User: What is the target, and how does the starting antibody Fv sit on it?

Model: It is a Tsukamurella thiol-disulfide isomerase, possibly just one domain. Every structure and binding outcome here is computed rather than measured.

Target: MAVITLLTREGCGMCARAHDELTALRAEVPFDYEQVDVDAPGNTELRGEYGDMLPVVLLDGSTHSYWEVDVRRLRADLAT

Starting design: VH: QVQLQQPGTDLVKPGASVKLSCKASGYTFTKYLMHWVKQRPGQGLEWIGNIFPKLGLVNQNEKFKNKATLTVDKSSSTAYMHLSSLTSEDSAVYYCAINYNDTTYWGQGTTLTVSS VL: DIVMTQSQKFMSTSVGDRVSVTCKASQNINTELAWYQQKPGQSPKALIYSTSNRHSGVPDRFTGSGSGTDFTLTISDVQSEDLTEYFCEQKYSPLSTFGGGTKLEIK

Co-folded model of the target and the binder:
């Protein structure tokens, strides 16, 4: 099963929207889904690398989109 | 099939440190977050944190930020939790767990006893 | 942190009864709530994901319901093996939290 990981931040409106979109998509297409808080202790390099691009969607650990969920492309990639 | 193997027991002295292990098999280790959960005798489940092995990224309960350090060894598909400055409050069963295919798989747990 | 509250630590019931275990979140978690069963000396076992979806192999007598902040695990026709402990967990936040647990006991 494919794995989606959302890089997120507390208080980020676009991140909350991305989470809602991914959970809605998950009702239609099976995938595993978890989130990572970029501000968590120990994530200093993550903050530097991704902090200005949130939310970041990872598909199987690889960057799929920045700032938003590319729902159409993600749905197509999950169908393969 | 998914398996998370943990040592059954560990006995340590107060003030010491310990490194608990969780060896994973049956899935792609680097794709899934590894979770750690504490359960004191007769108590509920307390989430400690998780680690994303591919990138080394963590989420962690603030309560444990000065107690627990999460790491992985990707080459052996093994997750580790280092617990420092042990007290009797740290005596518990420690589980590793993953969310895989809409369910949660749990290790058998390591019973840590901090004995004076 | 999102606090998950299972207000009843213990509940008495009888085989064949219908019992409901409740779980309350300190904020809206949509439907991102899981239920676990734990027997003495064992690891937790997943029962319900996303509030109402039974995991494969979980008997039909287990049903989950709720949304937002109020969630319920209902066990119809309680069996003797169901007289154990149940935990809820929110998966809405990257920082997961569990409820305190509810032990079902024989009346």
């Amino acid at each position: 099963m494919a794995v989606i990981t959302l890089l997120t931040r507390e208080g980020c409106g676009m991140c909350a929207r991305a989470h809602d979109e991914l959970t809605a998509l998950r009702a239609e297409v099976p995938f595993d889904y978890e989130q990572v808080d970029v501000d968590a202790p120990g994530n200093t390099e993550l903050r530097g690398e991704y902090g200005d691009m949130l939310p970041v969607v990872l598909l199987d650990g690889s960057t799929h989109s920045y700032w938003e969920v590319d729902v159409r492309r993600l749905r197509a990639d999950l169908a393969t | 099939q998914v398996q998370l193997q943990q040592p059954g027991t560990d006995l340590v002295k107060p003030g010491a440190s310990v490194k608990l292990s969780c060896k994973a098999s049956g899935y792609t280790f680097t794709k899934y977050l590894m979770h750690w959960v504490k359960q004191r005798p007769g108590q509920g489940l307390e989430w400690i944190g998780n680690i994303f092995p591919k990138l080394g990224l963590v989420n962690q309960n603030e309560k444990f930020k000065n107690k627990a350090t999460l790491t992985v060894d990707k080459s052996s598909s093994t997750a580790y939790m280092h617990l420092s400055s042990l007290t009797s409050e740290d005596s518990a069963v420690y589980y590793c767990a993953i969310n895989y295919n809409d369910t949660t798989y749990w290790g058998q747990g390591t019973t840590l006893t901090v004995s004076s | 942190d999102i606090v998950m509250t299972q207000s009843q630590k213990f509940m008495s019931t009888s085989v064949g009864d219908r019992v409901s275990v409740t779980c309350k979140a300190s904020q809206n978690i949509n439907t991102e709530l899981a239920w676990y069963q734990q027997k003495p000396g064992q690891s937790p076992k997943a029962l319900i994901y996303s509030t109402s979806n039974r995991h494969s192999g979980v008997p039909d007598r287990f049903t989950g319901s709720g949304s937002g902040t109020d969630f319920t695990l209902t066990i119809s026709d309680v069996q003797s093996e169901d007289l154990t402990e149940y935990f809820c967990e929110q998966k809405y936040s990257p920082l997961s939290t569990f409820g305190g647990g509810t032990k079902l006991e024989i009346k």

Numbering is sequential along each chain. Heavy-chain H35 and N99 hydrogen-bond to E34 on a target strand, with heavy-chain L33 packed alongside. Heavy-chain CDR-H2 reaches target T5 and L46, while the light chain meets target H19 and Q35.

User: Give a verdict on heavy-chain N101I + light-chain P94T: tighter, looser or the same binding?

Model: Much looser, by prediction. Both positions keep their contacts, the first with target M1 and D32, the second with Q35 and D37. Heavy-chain Y32 loses a hydrogen bond to target M1, which hardly explains so large a drop.

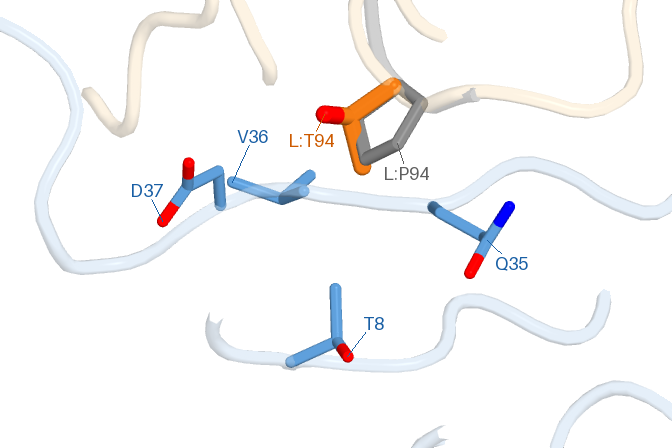
Light-chain P94T near target Q35 and D37, with the old side chain gray, the new orange and target residues blue. Here and below, any dashes link polar atoms that lie close in one sampled model; the description keeps to bonds found in a majority of the models.

User: Is heavy-chain F52L likely to harm binding?

Model: No, it is predicted to be neutral. Leucine only grazes target T5, where the ring packed, but a new hydrogen bond from heavy-chain K54 to target S62 may compensate. The baseline stays.

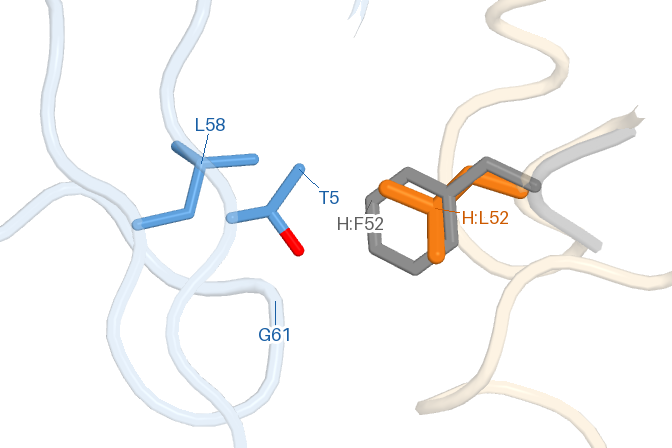
Heavy-chain F52L near target T5 and L58.

User: True or false: heavy-chain N99K binds less well than the baseline.

Model: True, in the prediction. A hydrogen bond to target E34 becomes a salt bridge, but lysine may be too long here, or costly to strip of water.

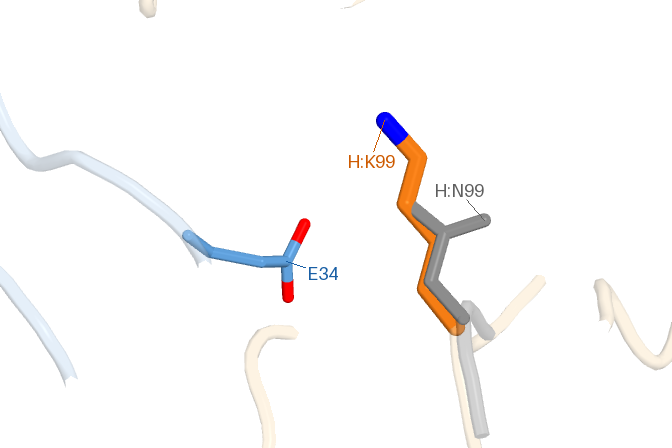
Heavy-chain N99K beside target E34.

User: Would light-chain E32Q + P94T leave binding unaffected?

Model: No, predicted binding drops. Glutamine gives up the hydrogen bond to target H19 and touches T23 instead, while threonine adds contact with target V36. The lost bond may matter, but neither substitution is isolated.

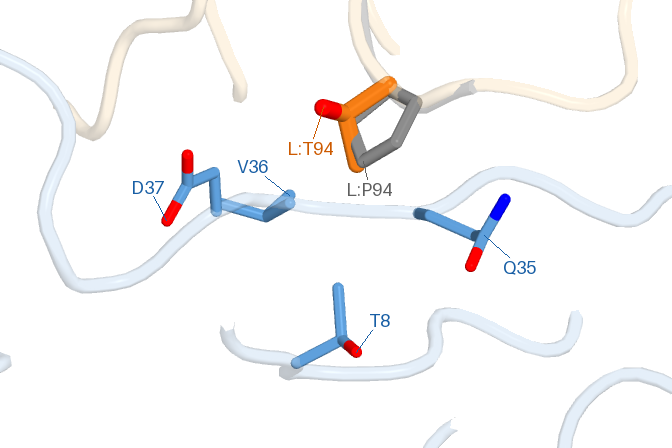
Light-chain P94T near target Q35, V36 and D37.

User: Would you anticipate weaker binding from heavy-chain V58G + Y100W?

Model: No, better binding is expected, and this candidate becomes the baseline. Glycine keeps the backbone hydrogen bond to target N43 but loses valine's contact with G42. Tryptophan, like tyrosine, only brushes target D32. Heavy-chain L33 takes over target V36 from heavy-chain L57. These contacts leave the gain unexplained.

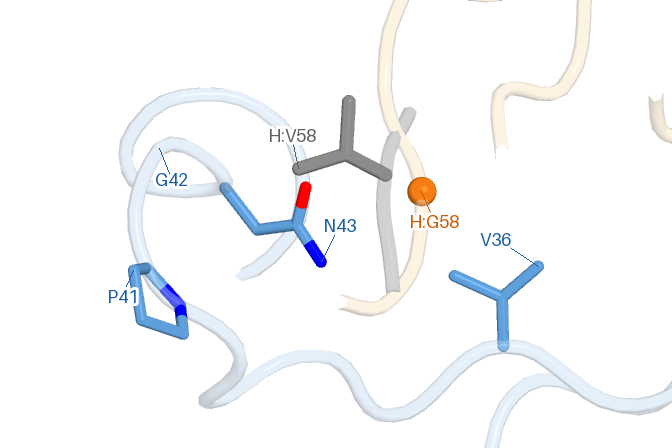
Heavy-chain V58G near target G42 and N43.

User: Tighter, looser or the same with heavy-chain L57R?

Model: Tighter, as modelled, so it joins the baseline. Arginine preserves leucine's packing against target N43 and L46. It adds a salt bridge to E45 and a hydrogen bond to the G42 backbone, which probably account for the gain.

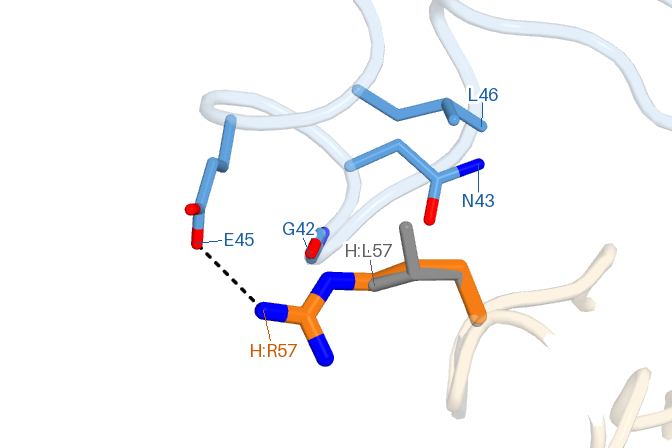
Heavy-chain L57R among target G42, N43, E45 and L46.

User: Is heavy-chain L33M + light-chain E32R likely to be harmful?

Model: Yes, the predicted harm is large. Methionine keeps leucine's contact with target E34 and touches V36. Arginine loses the hydrogen bond to target H19 and approaches R26, so repulsion between positive charges may contribute.

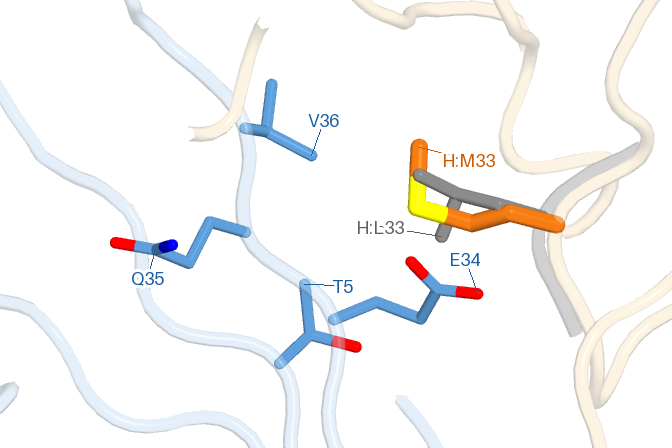
Heavy-chain L33M near target E34 and V36.

User: True or false: heavy-chain N101M + light-chain P94T falls short of the baseline.

Model: True, predicted binding is far weaker. The original residues contact target M1, D32, Q35 and D37, but this candidate has no reliable placement, so its contacts cannot be read.

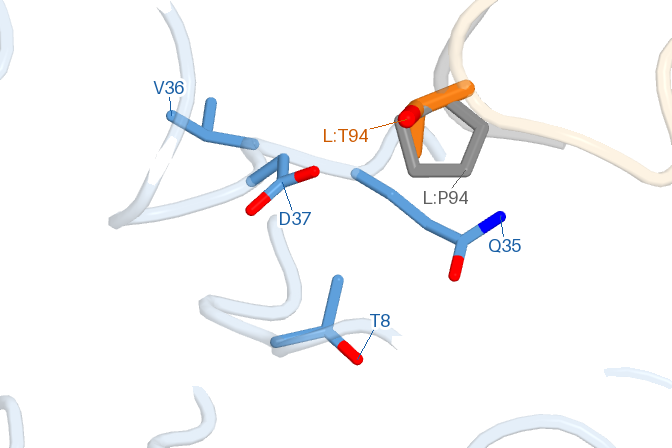
Light-chain P94T, overlaid on the earlier pose, near target Q35 and D37.

User: Does heavy-chain D102K leave binding unaffected?

Model: Yes, essentially, in the prediction, and the baseline stays. The salt bridge to target R26 goes, but so does an unfavorable approach to acidic D32, perhaps cancelling out. Lysine touches target P30 and keeps the backbone hydrogen bond to D32.

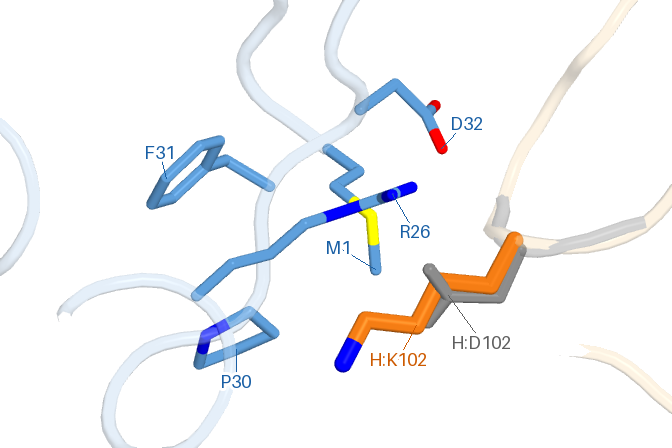
Heavy-chain D102K near target R26, P30 and D32.

User: Should heavy-chain K54Q bind less well?

Model: No, comparable binding is expected, and it is not kept. Glutamine rests against target G61 as lysine does, suggesting the charge is dispensable.

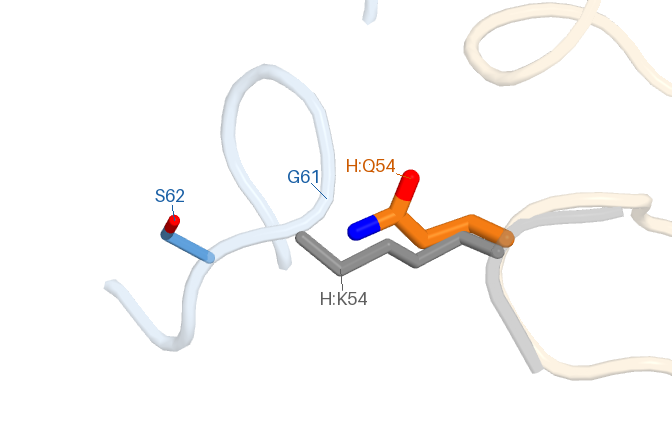
Heavy-chain K54Q near target G61 and S62.

User: What is the verdict on heavy-chain L33D + L55V?

Model: Much looser, by prediction. Aspartate loses leucine's packing on target E34, possibly repelled by its like charge. Valine makes as little contact as the leucine it replaces. The pose shifts, and heavy-chain K31 leaves target V3 and D60.

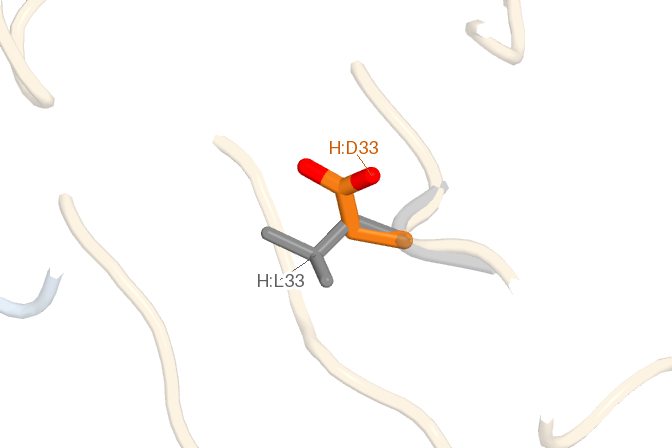
Heavy-chain L33D, with the old binder overlaid on the new pose and no target residue close enough to draw.

User: Is heavy-chain N59V + light-chain N30D likely to hurt?

Model: Yes, severely, as modelled. Valine touches target V36 and A40 but cannot reproduce asparagine's hydrogen bonds to the Q35 and D37 backbone, a plausible cause. The light-chain position loses only a faint contact with target D20. The antibody also shifts.

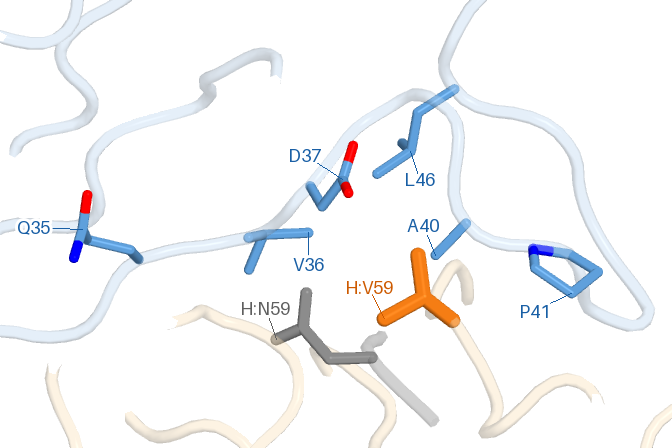
Heavy-chain N59V near target Q35, V36, D37 and A40.

User: True or false: heavy-chain L55F + R57A binds less well than the baseline.

Model: False, it is predicted to bind better and becomes the baseline. Phenylalanine packs against target L46, Y50 and L58, where leucine made only glancing contact. Alanine still touches L46 but surrenders arginine's salt bridge and hydrogen bond. Covering this hydrophobic patch may outweigh those losses, though the ring's effect is not isolated.

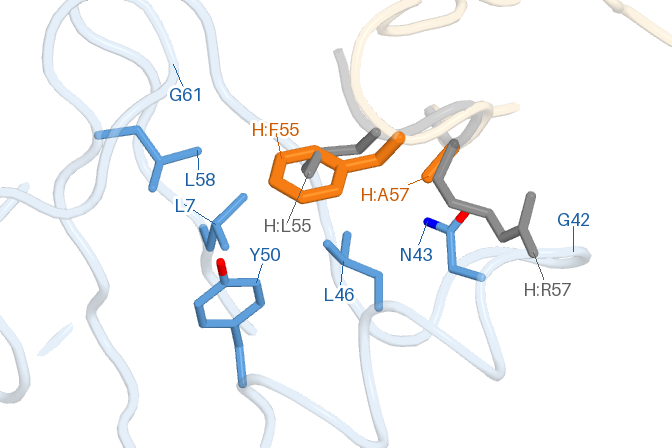
Heavy-chain L55F + R57A near target L46, Y50 and L58.

User: Is binding unaffected by heavy-chain D102V?

Model: Yes, predicted binding is about the same, and the baseline stays. Valine keeps the target M1 contact and the backbone bond to D32, while light-chain E32 takes over the salt bridge to target R26. The backbone seems to matter more here than the side chain.

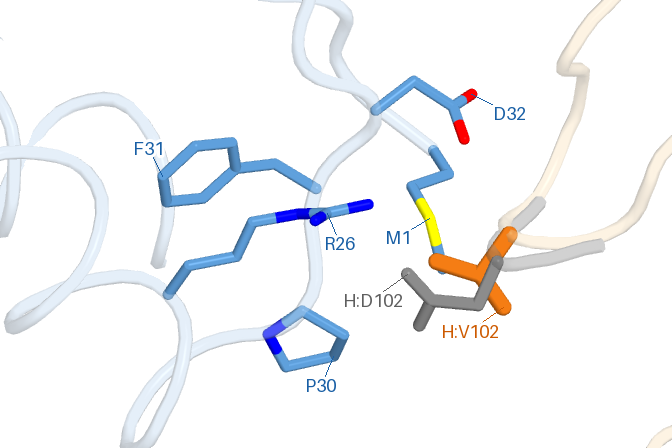
Heavy-chain D102V near target M1, R26 and D32.

User: Would you anticipate weaker binding from heavy-chain L33R + F55R?

Model: Yes, far weaker binding is expected, and no dependable pose emerges. Charged side chains replace the hydrophobic ones against target E34 and V36 and against L46, Y50 and L58, probably a poor fit for the nonpolar surfaces there.

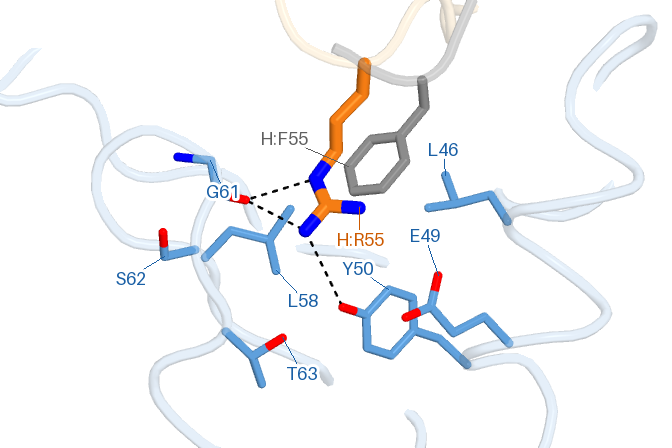
Heavy-chain F55R near target L46, Y50 and L58.

User: Tighter, looser or the same with heavy-chain H35P?

Model: Much looser, in the prediction. Proline cannot donate histidine's hydrogen bond to target E34 and makes no lasting contact. It may also distort its own strand.

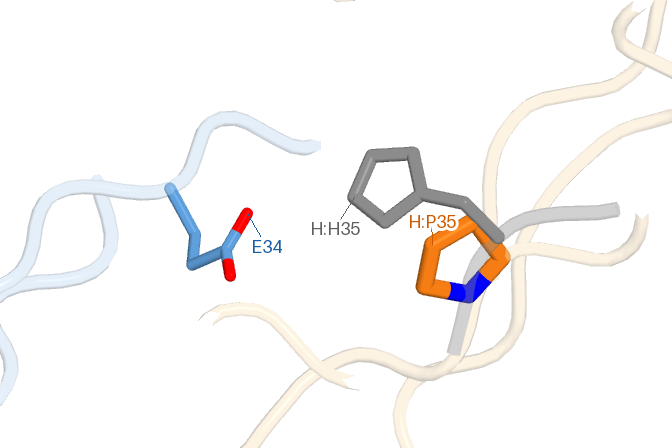
Heavy-chain H35P beside target E34.

User: Is heavy-chain L33T + G58K likely to be harmful?

Model: Yes, a large loss is predicted. Threonine keeps target E34 but loses V36, while lysine retains the backbone bond to N43. Heavy-chain N99 loses its bond to target E34 and heavy-chain F55 leaves target Y50, suggesting a disturbed fit that either substitution could cause.

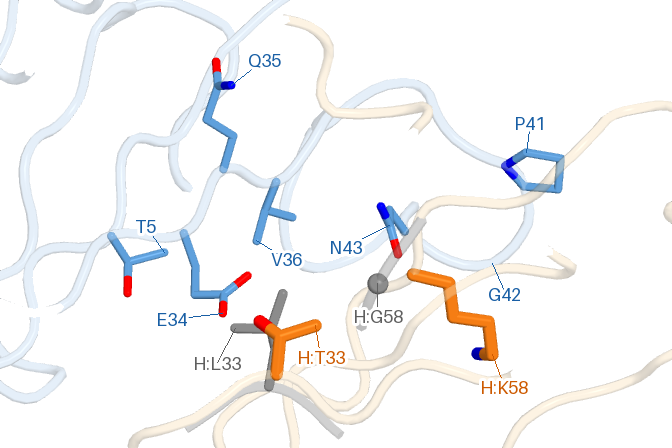
Heavy-chain L33T + G58K near target E34, V36 and N43.

User: Which design is best overall?

Model: The one carrying heavy-chain L55F + L57A + V58G + Y100W relative to the start. Its modelled interface is confident, and its predicted binding is far better.

Final design: VH: QVQLQQPGTDLVKPGASVKLSCKASGYTFTKYLMHWVKQRPGQGLEWIGNIFPKFGAGNQNEKFKNKATLTVDKSSSTAYMHLSSLTSEDSAVYYCAINWNDTTYWGQGTTLTVSS VL: DIVMTQSQKFMSTSVGDRVSVTCKASQNINTELAWYQQKPGQSPKALIYSTSNRHSGVPDRFTGSGSGTDFTLTISDVQSEDLTEYFCEQKYSPLSTFGGGTKLEIK

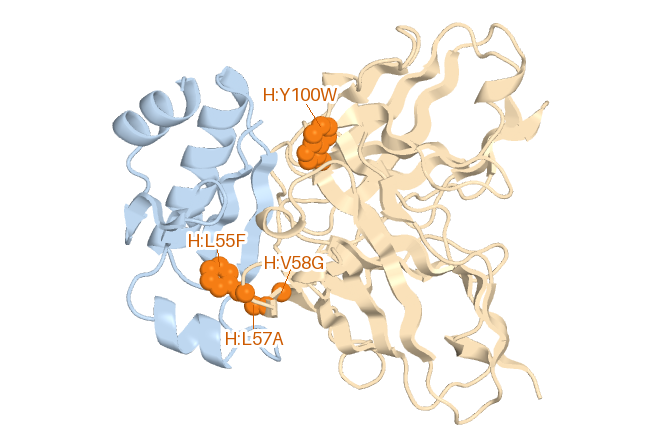
The final complex, with the target pale blue, the binder pale orange and side chains differing from the start as orange spheres.

User: What does this target want from a binder?

Model: The predictions favor hydrogen-bond donors at heavy-chain H35 and N99 for target E34, and avoiding proline at the first or lysine at the second. Evidence from paired substitutions also favors heavy-chain L33 against target E34 and V36, and heavy-chain N59 bonding to the neighboring target backbone.

For the target patch of L46, Y50 and L58, they favor an aromatic at heavy-chain 55, accompanied by small residues at 57 and 58. Arginine at heavy-chain 57 helps when 55 is leucine. Heavy-chain 52, 54 and 102 tolerate the changes tried.

Charges at heavy-chain 33 and 55 look risky, as does replacing heavy-chain N101 or light-chain E32 or P94, although each of these changes appears only alongside another substitution.